# Designing a minibinder for a DUF6933 domain-containing protein

The target is a DUF6933 domain-containing protein from *Pygmaiobacter massiliensis*.

Target sequence: MQFGLTIPLQRFLHIKTLCYGEPLDTLYCWDLHKILLHGEPSLLAVHCASRFTFALYAMSVADWDNLNVIAYSGIERSLLEAAIPQEAICNYLERAGTPQQTKTHGRREVAYLNRAWDDVTALDYTVDVEQQWQTLLNHSVNEIPCRCAAREQKASAFEHLAALLQY

Starting binder: SELEAQLEAIEAVLKVLRARLKALEAEAKSASEEERQELIDQELEVLEQFFVAKEARQEVREEMKRQQ

A model of the two together, with the target as the first chain:
């Protein structure tokens, strides 16, 4: 699994230099960025193949220091809330392997991240400030119809993710 | 106010960067394969600057809310 970190996120985390990862199917790649939700540093994660998106509100210093663990857990919860069968989730995570931090995955993927950033910010009124996981926000952003690289049809990120996982 | 002036300056930067992205995308459509890779690298550099400016805008907007 590859976590592509934006340059601003790398600077925020005091990471000096990341490399591009080895070529990997975008199904196993996520691009990560830091945004503000209600003034709180929050994680934005976008799946490179499907544009599936989740936000984690108000990341603590400890959460940022454990970014790979926190983002990996967020991916697992995203798949559960997308109604992906447990066996398919286990197979996906096993094939994806241990997370590696890399540069972001390209121009198209950064454009997806930028659009997700705008969409999530426009939905900031849905933020439950008592929860790190944002069920309503994440569901709402993933219902917005879009096109992804692998699928020409305009559809929700839920539909794209389900189709690409082929369960 | 000072925050309003900062916001206006950042919005001007974002406008310039968005226009440059649009121009690079248009040039890449008609470029040779060799030229296309260089244009893609330039687009990624401009996108980085765009993300920095968007982050700065968000910080100013949050500060304006705090002073409300």
């Amino acid at each position: 699994m590859q976590f592509g970190l934006t340059i601003p996120l790398q600077r925020f985390l005091h990471i000096k230099t990341l490399c591009y990862g080895e070529p990997l199917d975008t199904l196993y790649c996520w691009d990560l960025h830091k945004i503000l939700l209600h003034g709180e540093p929050s994680l934005l994660a976008v799946h490179c193949a499907s544009r599936f998106t989740f936000a984690l509100y108000a990341m603590s210093v400890a959460d940022w220091d454990n970014l790979n663990v926190i983002a990996y857990s967020g991916i697992e919860r995203s798949l559960l809330e997308a109604a992906i069968p447990q066996e398919a989730i286990c197979n996906y995570l096993e094939r994806a392997g241990t997370p590696q931090q890399t540069k972001t995955h390209g121009r198209r993927e950064v454009a997806y991240l930028n659009r997700a950033w705008d969409d999530v910010t426009a939905l900031d009124y849905t933020v439950d400030v008592e929860q790190q996981w944002q069920t309503l926000l994440n569901h709402s952003v993933n219902e917005i119809p879009c096109r992804c690289a692998a699928r020409e049809q305009k559809a929700s990120a839920f539909e794209h993710l389900a189709a690409l996982l082929q369960y | 106010s000072e925050l309003e002036a900062q916001l206006e300056a950042i919005e001007a930067v974002l406008k310039v960067l968005r226009a440059r992205l649009k121009a690079l995308e248009a040039e890449a459509k008609s470029a040779s394969e060799e030229e296309r890779q260089e244009l893609i690298d330039q687009e990624l550099e401009v996108l980085e600057q765009f993300f920095v400016a968007k982050e700065a805008r968000q910080e100013v907007r949050e500060e304006m809310k705090r002073q409300q």

Every structure and binding change here is a computer prediction, not a measurement.

## E to I at position 55

Suppose we swap E to I at position 55, in the binder's second helix. Is that an upgrade? No, a large predicted downgrade from the reference, our best design so far. E55 forms a salt bridge with target K34, while the candidate has no reliable docked structure. A branched, greasy side chain may sit poorly beside that charge.

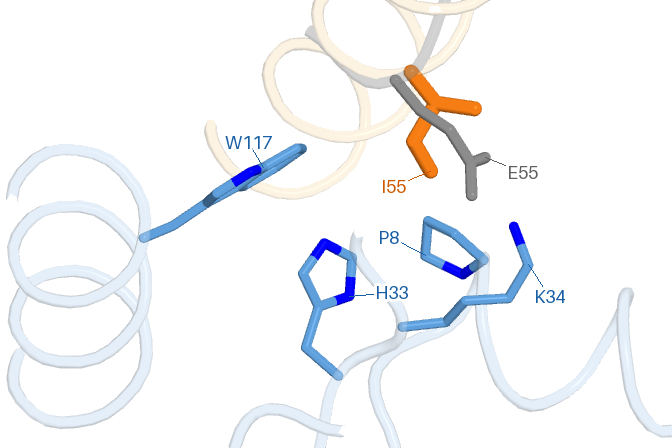
E to I at position 55 near target K34 and W117, with the old side chain gray, the new orange and target residues blue. Throughout, dashed lines are the polar contacts of just the one model drawn; the text follows the consensus of the predictions, so the two can differ.

## K to Y at position 54

Would ordering K to Y at position 54 give us a better binder? No, a far worse one is predicted. Lysine hydrogen-bonds to target N114, lies against W117 and pairs with D118. Tyrosine cannot supply the positive charge, perhaps explaining why no convincing complex emerges.

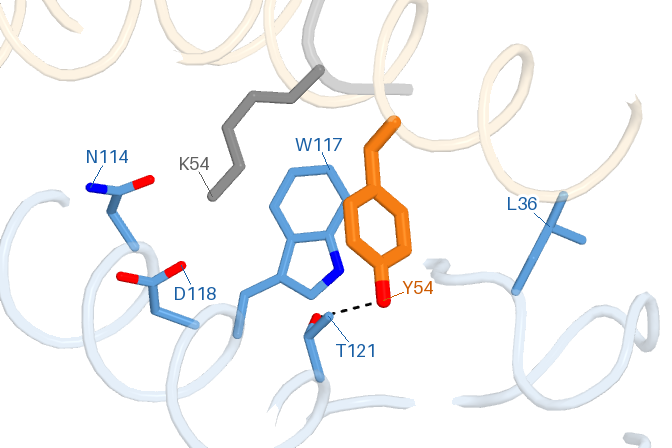
K to Y at position 54 near target N114, W117 and D118.

## E to Y at position 48

What does E to Y at position 48 do to the complex? It weakens it, in the model. Glutamate touches target I7 and forms a salt bridge with R11; tyrosine keeps I7, adds P8 and hydrogen-bonds to R11. Binder residues 44, 58 and 62 lose contacts while others appear, suggesting that the large ring shifts the helix.

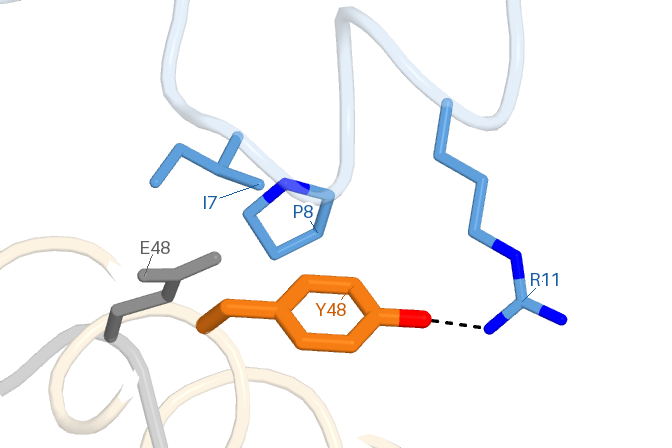
E to Y at position 48 beside target I7, P8 and R11.

## E to D at position 43, L to H at 47, Q to Y at 58

Suppose we make these three swaps together. Is that an upgrade? No, a steep computed downgrade. In the reference, E43 pairs with target R107, L47 rests on V110, and Q58 hydrogen-bonds to the L36 backbone. The candidate cannot be placed confidently, and we cannot single out a culprit.

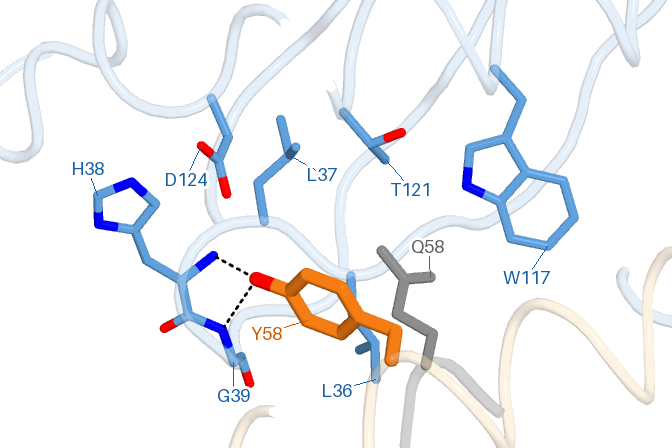
Q to Y at position 58 near target L36, G39 and W117.

## E to K at position 43

Would E to K at position 43 buy us a better binder? No, we expect a much worse one. Reversing the charge likely turns the salt bridge with target R107 into repulsion, and the docking becomes uncertain.

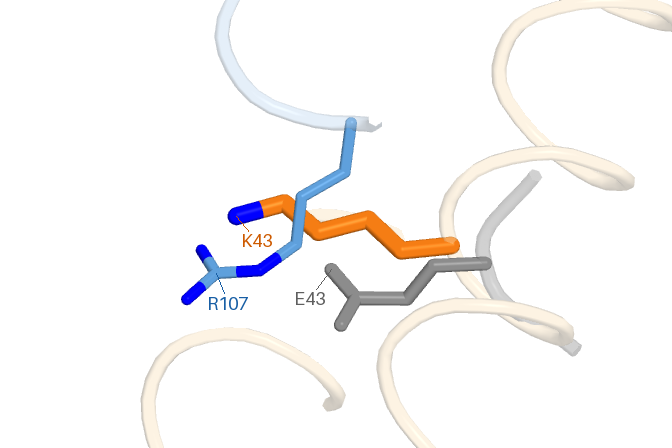
E to K at position 43 beside target R107.

## L to F at position 47, F to D at 51, E to L at 62

What do these mutations do to the complex? They sharply weaken it in the prediction, leaving no dependable pose. L47 normally meets target V110, E62 bonds to the G39 backbone, and F51 nestles among T6, H33, V110, L113, N114 and W117. Burying aspartate there is plausibly costly, although this candidate does not isolate it.

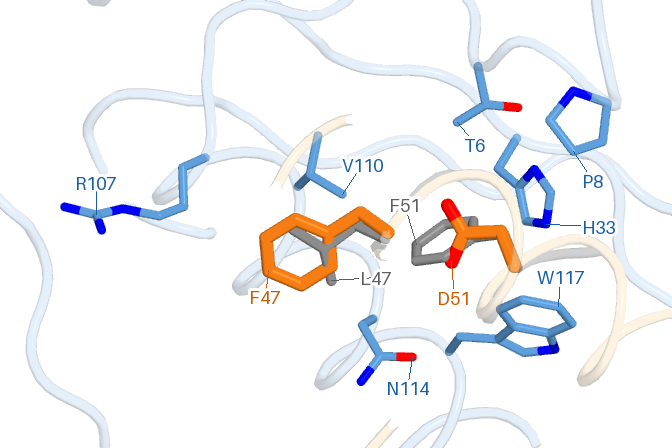
F to D at position 51 and L to F at 47, laid onto the earlier pose, near target H33, V110 and W117.

## E to D at position 43, F to M at 50, F to W at 51

Suppose we try this trio. Does binding improve? No, it is predicted to fall sharply, with no trustworthy complex. F50 only grazes target N114. Aspartate may be too short to reach R107, or tryptophan too big for F51's pocket; we cannot separate the effects.

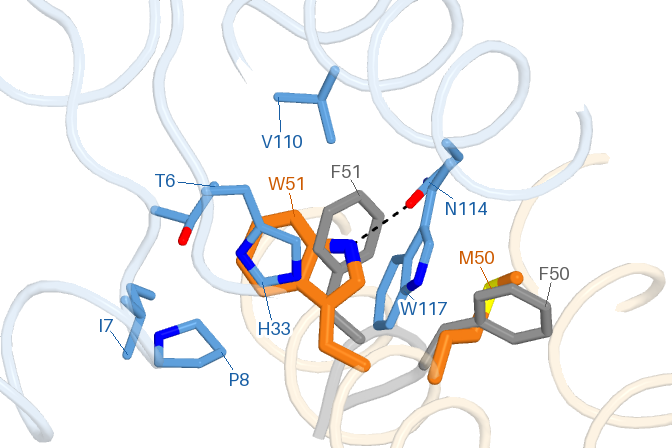
F to W at position 51 and F to M at 50 near target H33, N114 and W117.

## V to W at position 52

Would ordering V to W at position 52 get us a better binder? No, a worse one is expected. Valine merely brushes target P8 and R11, whereas tryptophan presses against both. Binder E48 loses its salt bridge with R11, a hint that the ring crowds this corner.

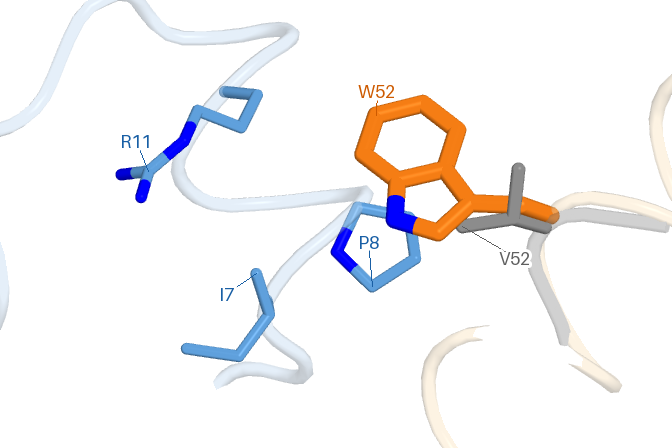
V to W at position 52 beside target I7, P8 and R11.

## Q to W at position 58

What does Q to W at position 58 do to binding? It greatly weakens the modelled complex, whose arrangement becomes doubtful. Glutamine lies against target L36 and hydrogen-bonds to its backbone, a fit that a rigid double ring probably cannot reproduce.

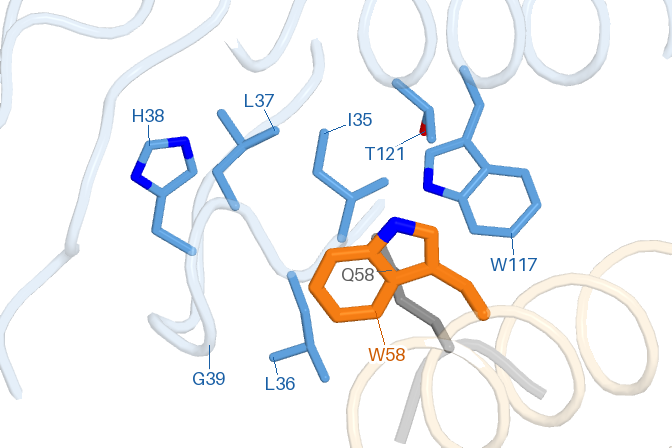
Q to W at position 58 near target I35, L36 and W117.

## F to Y at position 51

Suppose we swap F to Y at position 51. Is that an upgrade? No, a predicted downgrade. Tyrosine keeps phenylalanine's neighbors, reaches target P8 and hydrogen-bonds to the backbone of V110 and N114, while binder L44 loses R107. Perhaps those bonds do not repay the cost of burying a hydroxyl.

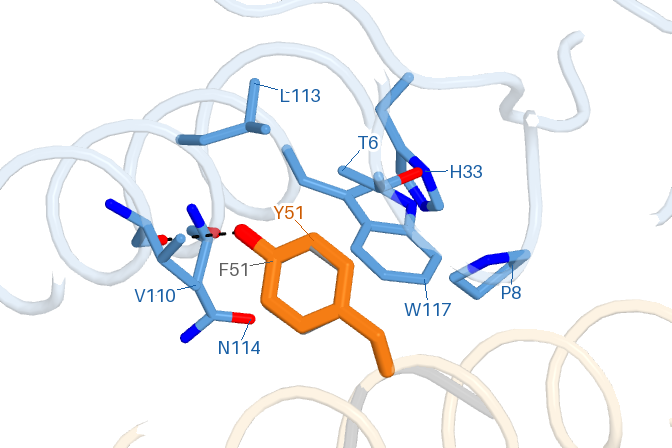
F to Y at position 51 among target H33, V110, N114 and W117.

## F to V at position 50

Would ordering F to V at position 50 give us a better binder? Yes, a better one is predicted, and it becomes the reference. Both side chains only skim target N114, but binder K54 now bonds to the N114 backbone, and E55 and Q58 reach W117. Trimming the ring may let the helix settle closer.

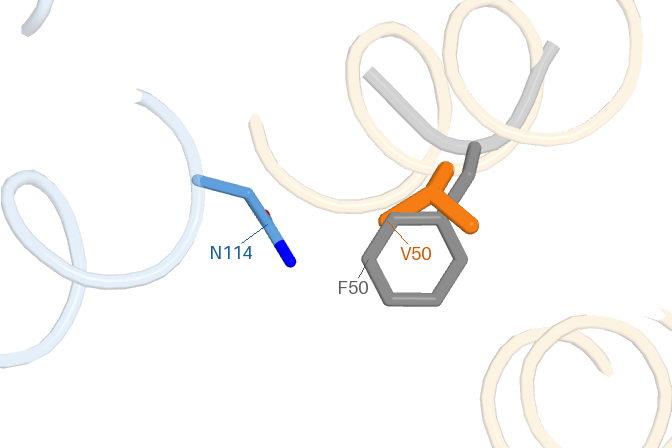
F to V at position 50 beside target N114.

## L to Y at position 47, F to S at 51, Q to V at 58

What do these three do to the complex? They weaken it severely in the model, and no credible pose remains. They disturb the contacts with target V110, the pocket beside W117, and L36 all at once. Serine probably leaves that pocket underfilled, but any of them could contribute.

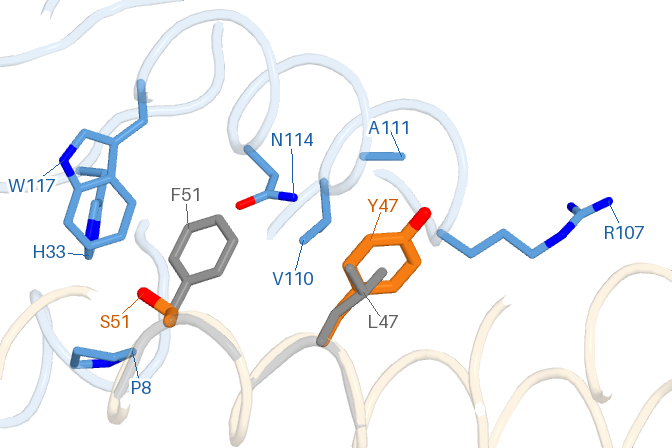
F to S at position 51 and L to Y at 47, laid onto the earlier pose, near target H33, V110 and W117.

## Q to L at position 58

Suppose we swap Q to L at position 58. Is that an upgrade? No, a major predicted downgrade, with uncertain docking. Glutamine touches target L36 and W117, and leucine is similar in size but lacks its amide. The hydrogen bond to the L36 backbone therefore seems important.

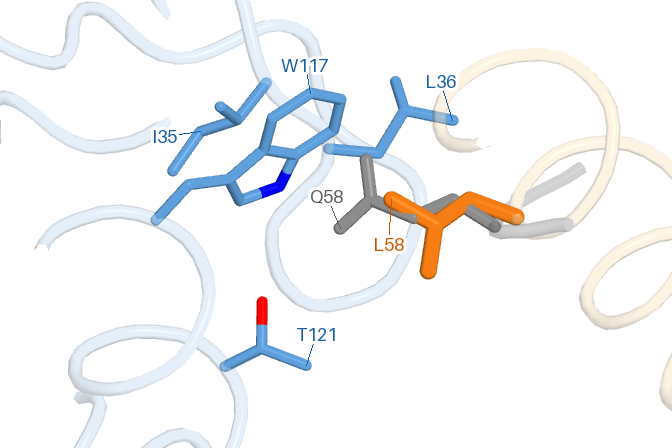
Q to L at position 58 near target L36 and W117.

## E to H at position 48

Would E to H at position 48 make a better binder? Yes, according to the prediction, so this candidate is our new reference. Histidine gives up the salt bridge with target R11 but rests on I7 and P8, and binder L47 gains A111. A compact ring apparently fits where tyrosine's larger one does not.

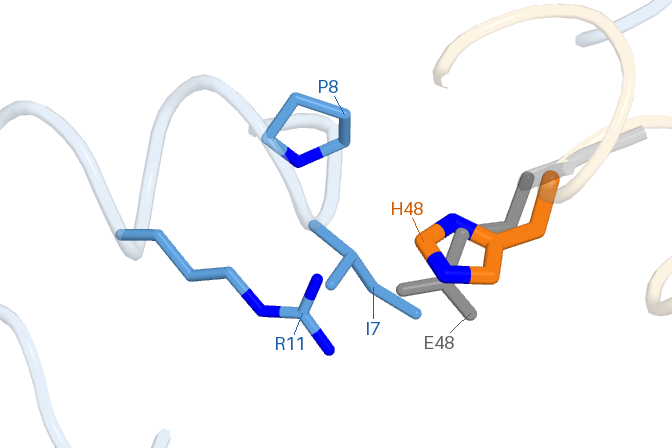
E to H at position 48 beside target I7, P8 and R11.

## L to E at position 44

What does L to E at position 44 do to the complex? It markedly weakens computed binding. Leucine lies against target R107 and V110; glutamate leaves V110, touches G106 and bonds to the R107 backbone. In this arrangement, the new bond may not offset the lost nonpolar contact.

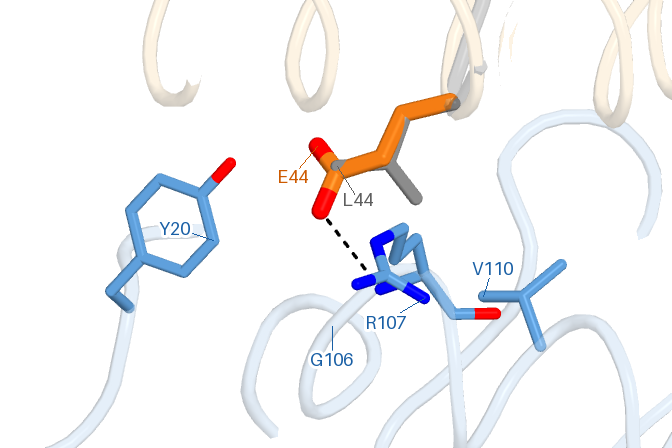
L to E at position 44 near target G106, R107 and V110.

## L to G at position 47

Suppose we swap L to G at position 47. Does that help? No, it is a large predicted downgrade. Leucine covers target R107, V110 and A111, whereas glycine hardly reaches V110 and N114. Glycine likely leaves a gap and may also loosen the helix.

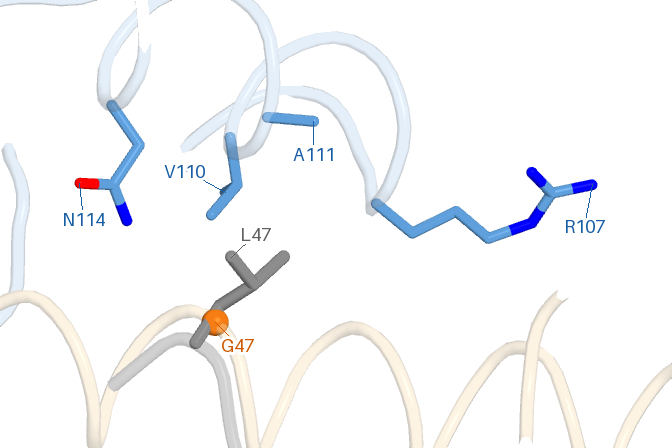
L to G at position 47 near target R107, V110 and A111.

## E to R at position 62

Would ordering E to R at position 62 give us a better binder? No, an equivalent one is expected, so the reference stays. Arginine keeps the hydrogen bond to the backbone of target G39 and adds L36, while binder Q58 loses W117. Either charge seems acceptable here.

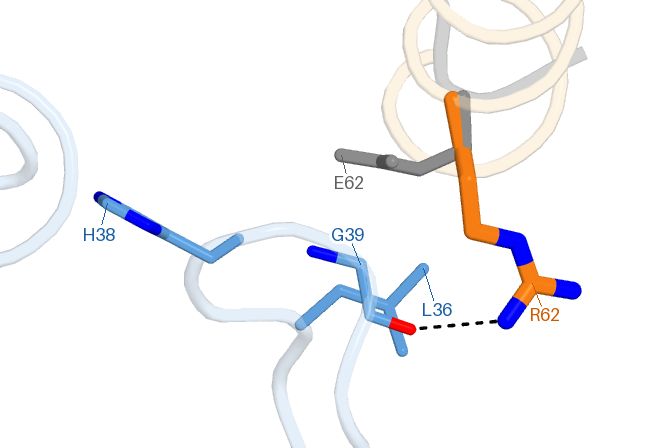
E to R at position 62 near target L36, H38 and G39.

## L to E at position 44, V to H at 52, E to G at 55

What does this combination do to predicted binding? Nothing notable, and we keep the reference. E44 now retains target V110 and hydrogen-bonds to T104. H52 brushes P8 and R11, where valine had no steady contact, and G55 largely gives up glutamate's contacts with P8 and W117. The effect of E44 seems to depend on its company.

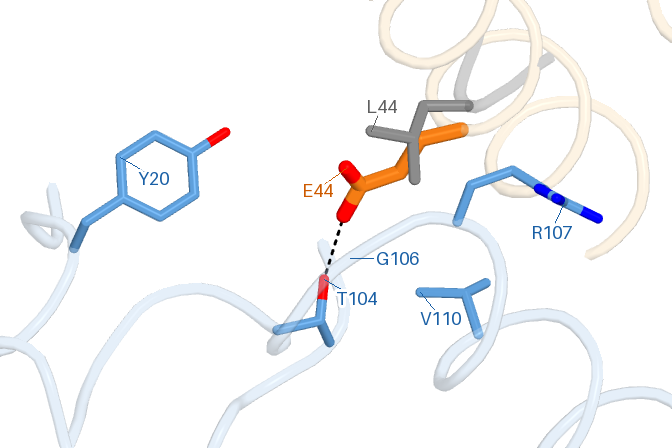
L to E at position 44 near target T104, R107 and V110.

## I to F at position 40, L to E at 44, F to L at 51

Suppose we make these swaps together. Is that an upgrade? Yes, a predicted upgrade, and all three are kept. F40 touches target R107, as isoleucine did. E44 retains V110 and hydrogen-bonds to T104 and the G106 backbone. L51 keeps phenylalanine's neighbors except V110, and binder H48 gains T6 and a hydrogen bond to T104. The smaller leucine may let the helix reseat, but no mutation can claim the credit alone.

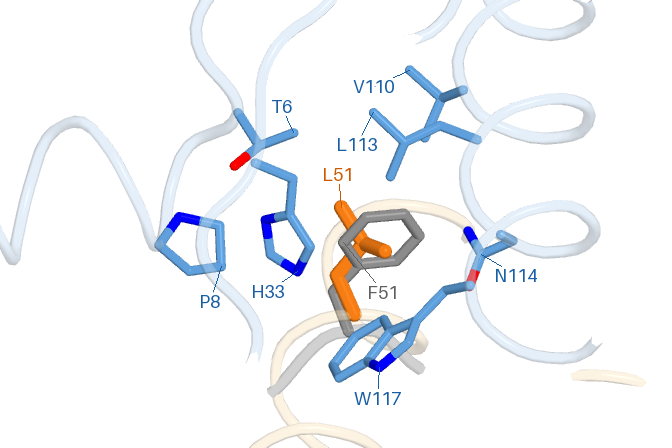
F to L at position 51 among target H33, L113, N114 and W117.

## The resulting design

The overall best carries I to F at position 40, L to E at 44, E to H at 48, F to V at 50 and F to L at 51. Its interface is confidently modelled, and it is predicted to bind far better than the start.

Final binder: SELEAQLEAIEAVLKVLRARLKALEAEAKSASEEERQELFDQEEEVLHQVLVAKEARQEVREEMKRQQ

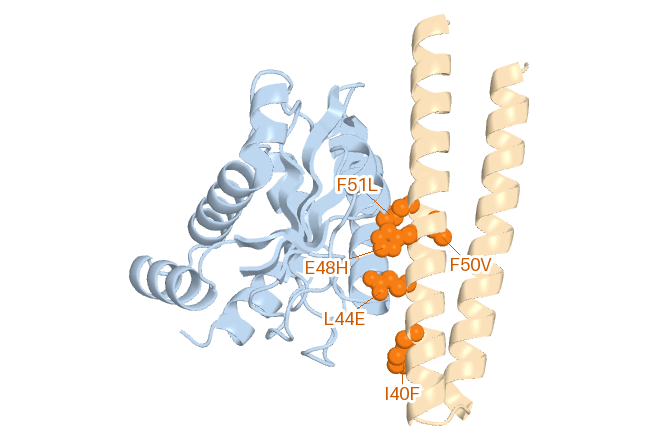
The final complex, with the target pale blue, the binder pale orange and the changed side chains as orange spheres.

## What this target wants from a binder

The predictions favor one helical face with a nonpolar center: leucine at binder position 47 against target V110 and A111, and leucine or phenylalanine at 51 beside H33, L113 and W117. Around it they favor polar partners: E43 for target R107, K54 for N114 and D118, and Q58 for the L36 backbone. E55 pairs with target K34, though glycine is tolerated there in one combination.

Modest size seems to pay, with histidine at binder position 48 and valine at 50, while 62 accepts either charge. E44 fares well only alongside other mutations, when it reaches target T104 and keeps V110.

The predictions argue against lysine at binder position 43, glycine at 47, tyrosine at 48, 51 or 54, tryptophan at 52, isoleucine at 55, and leucine or tryptophan at 58. On this surface they favor a side chain that fits over one that simply adds contacts.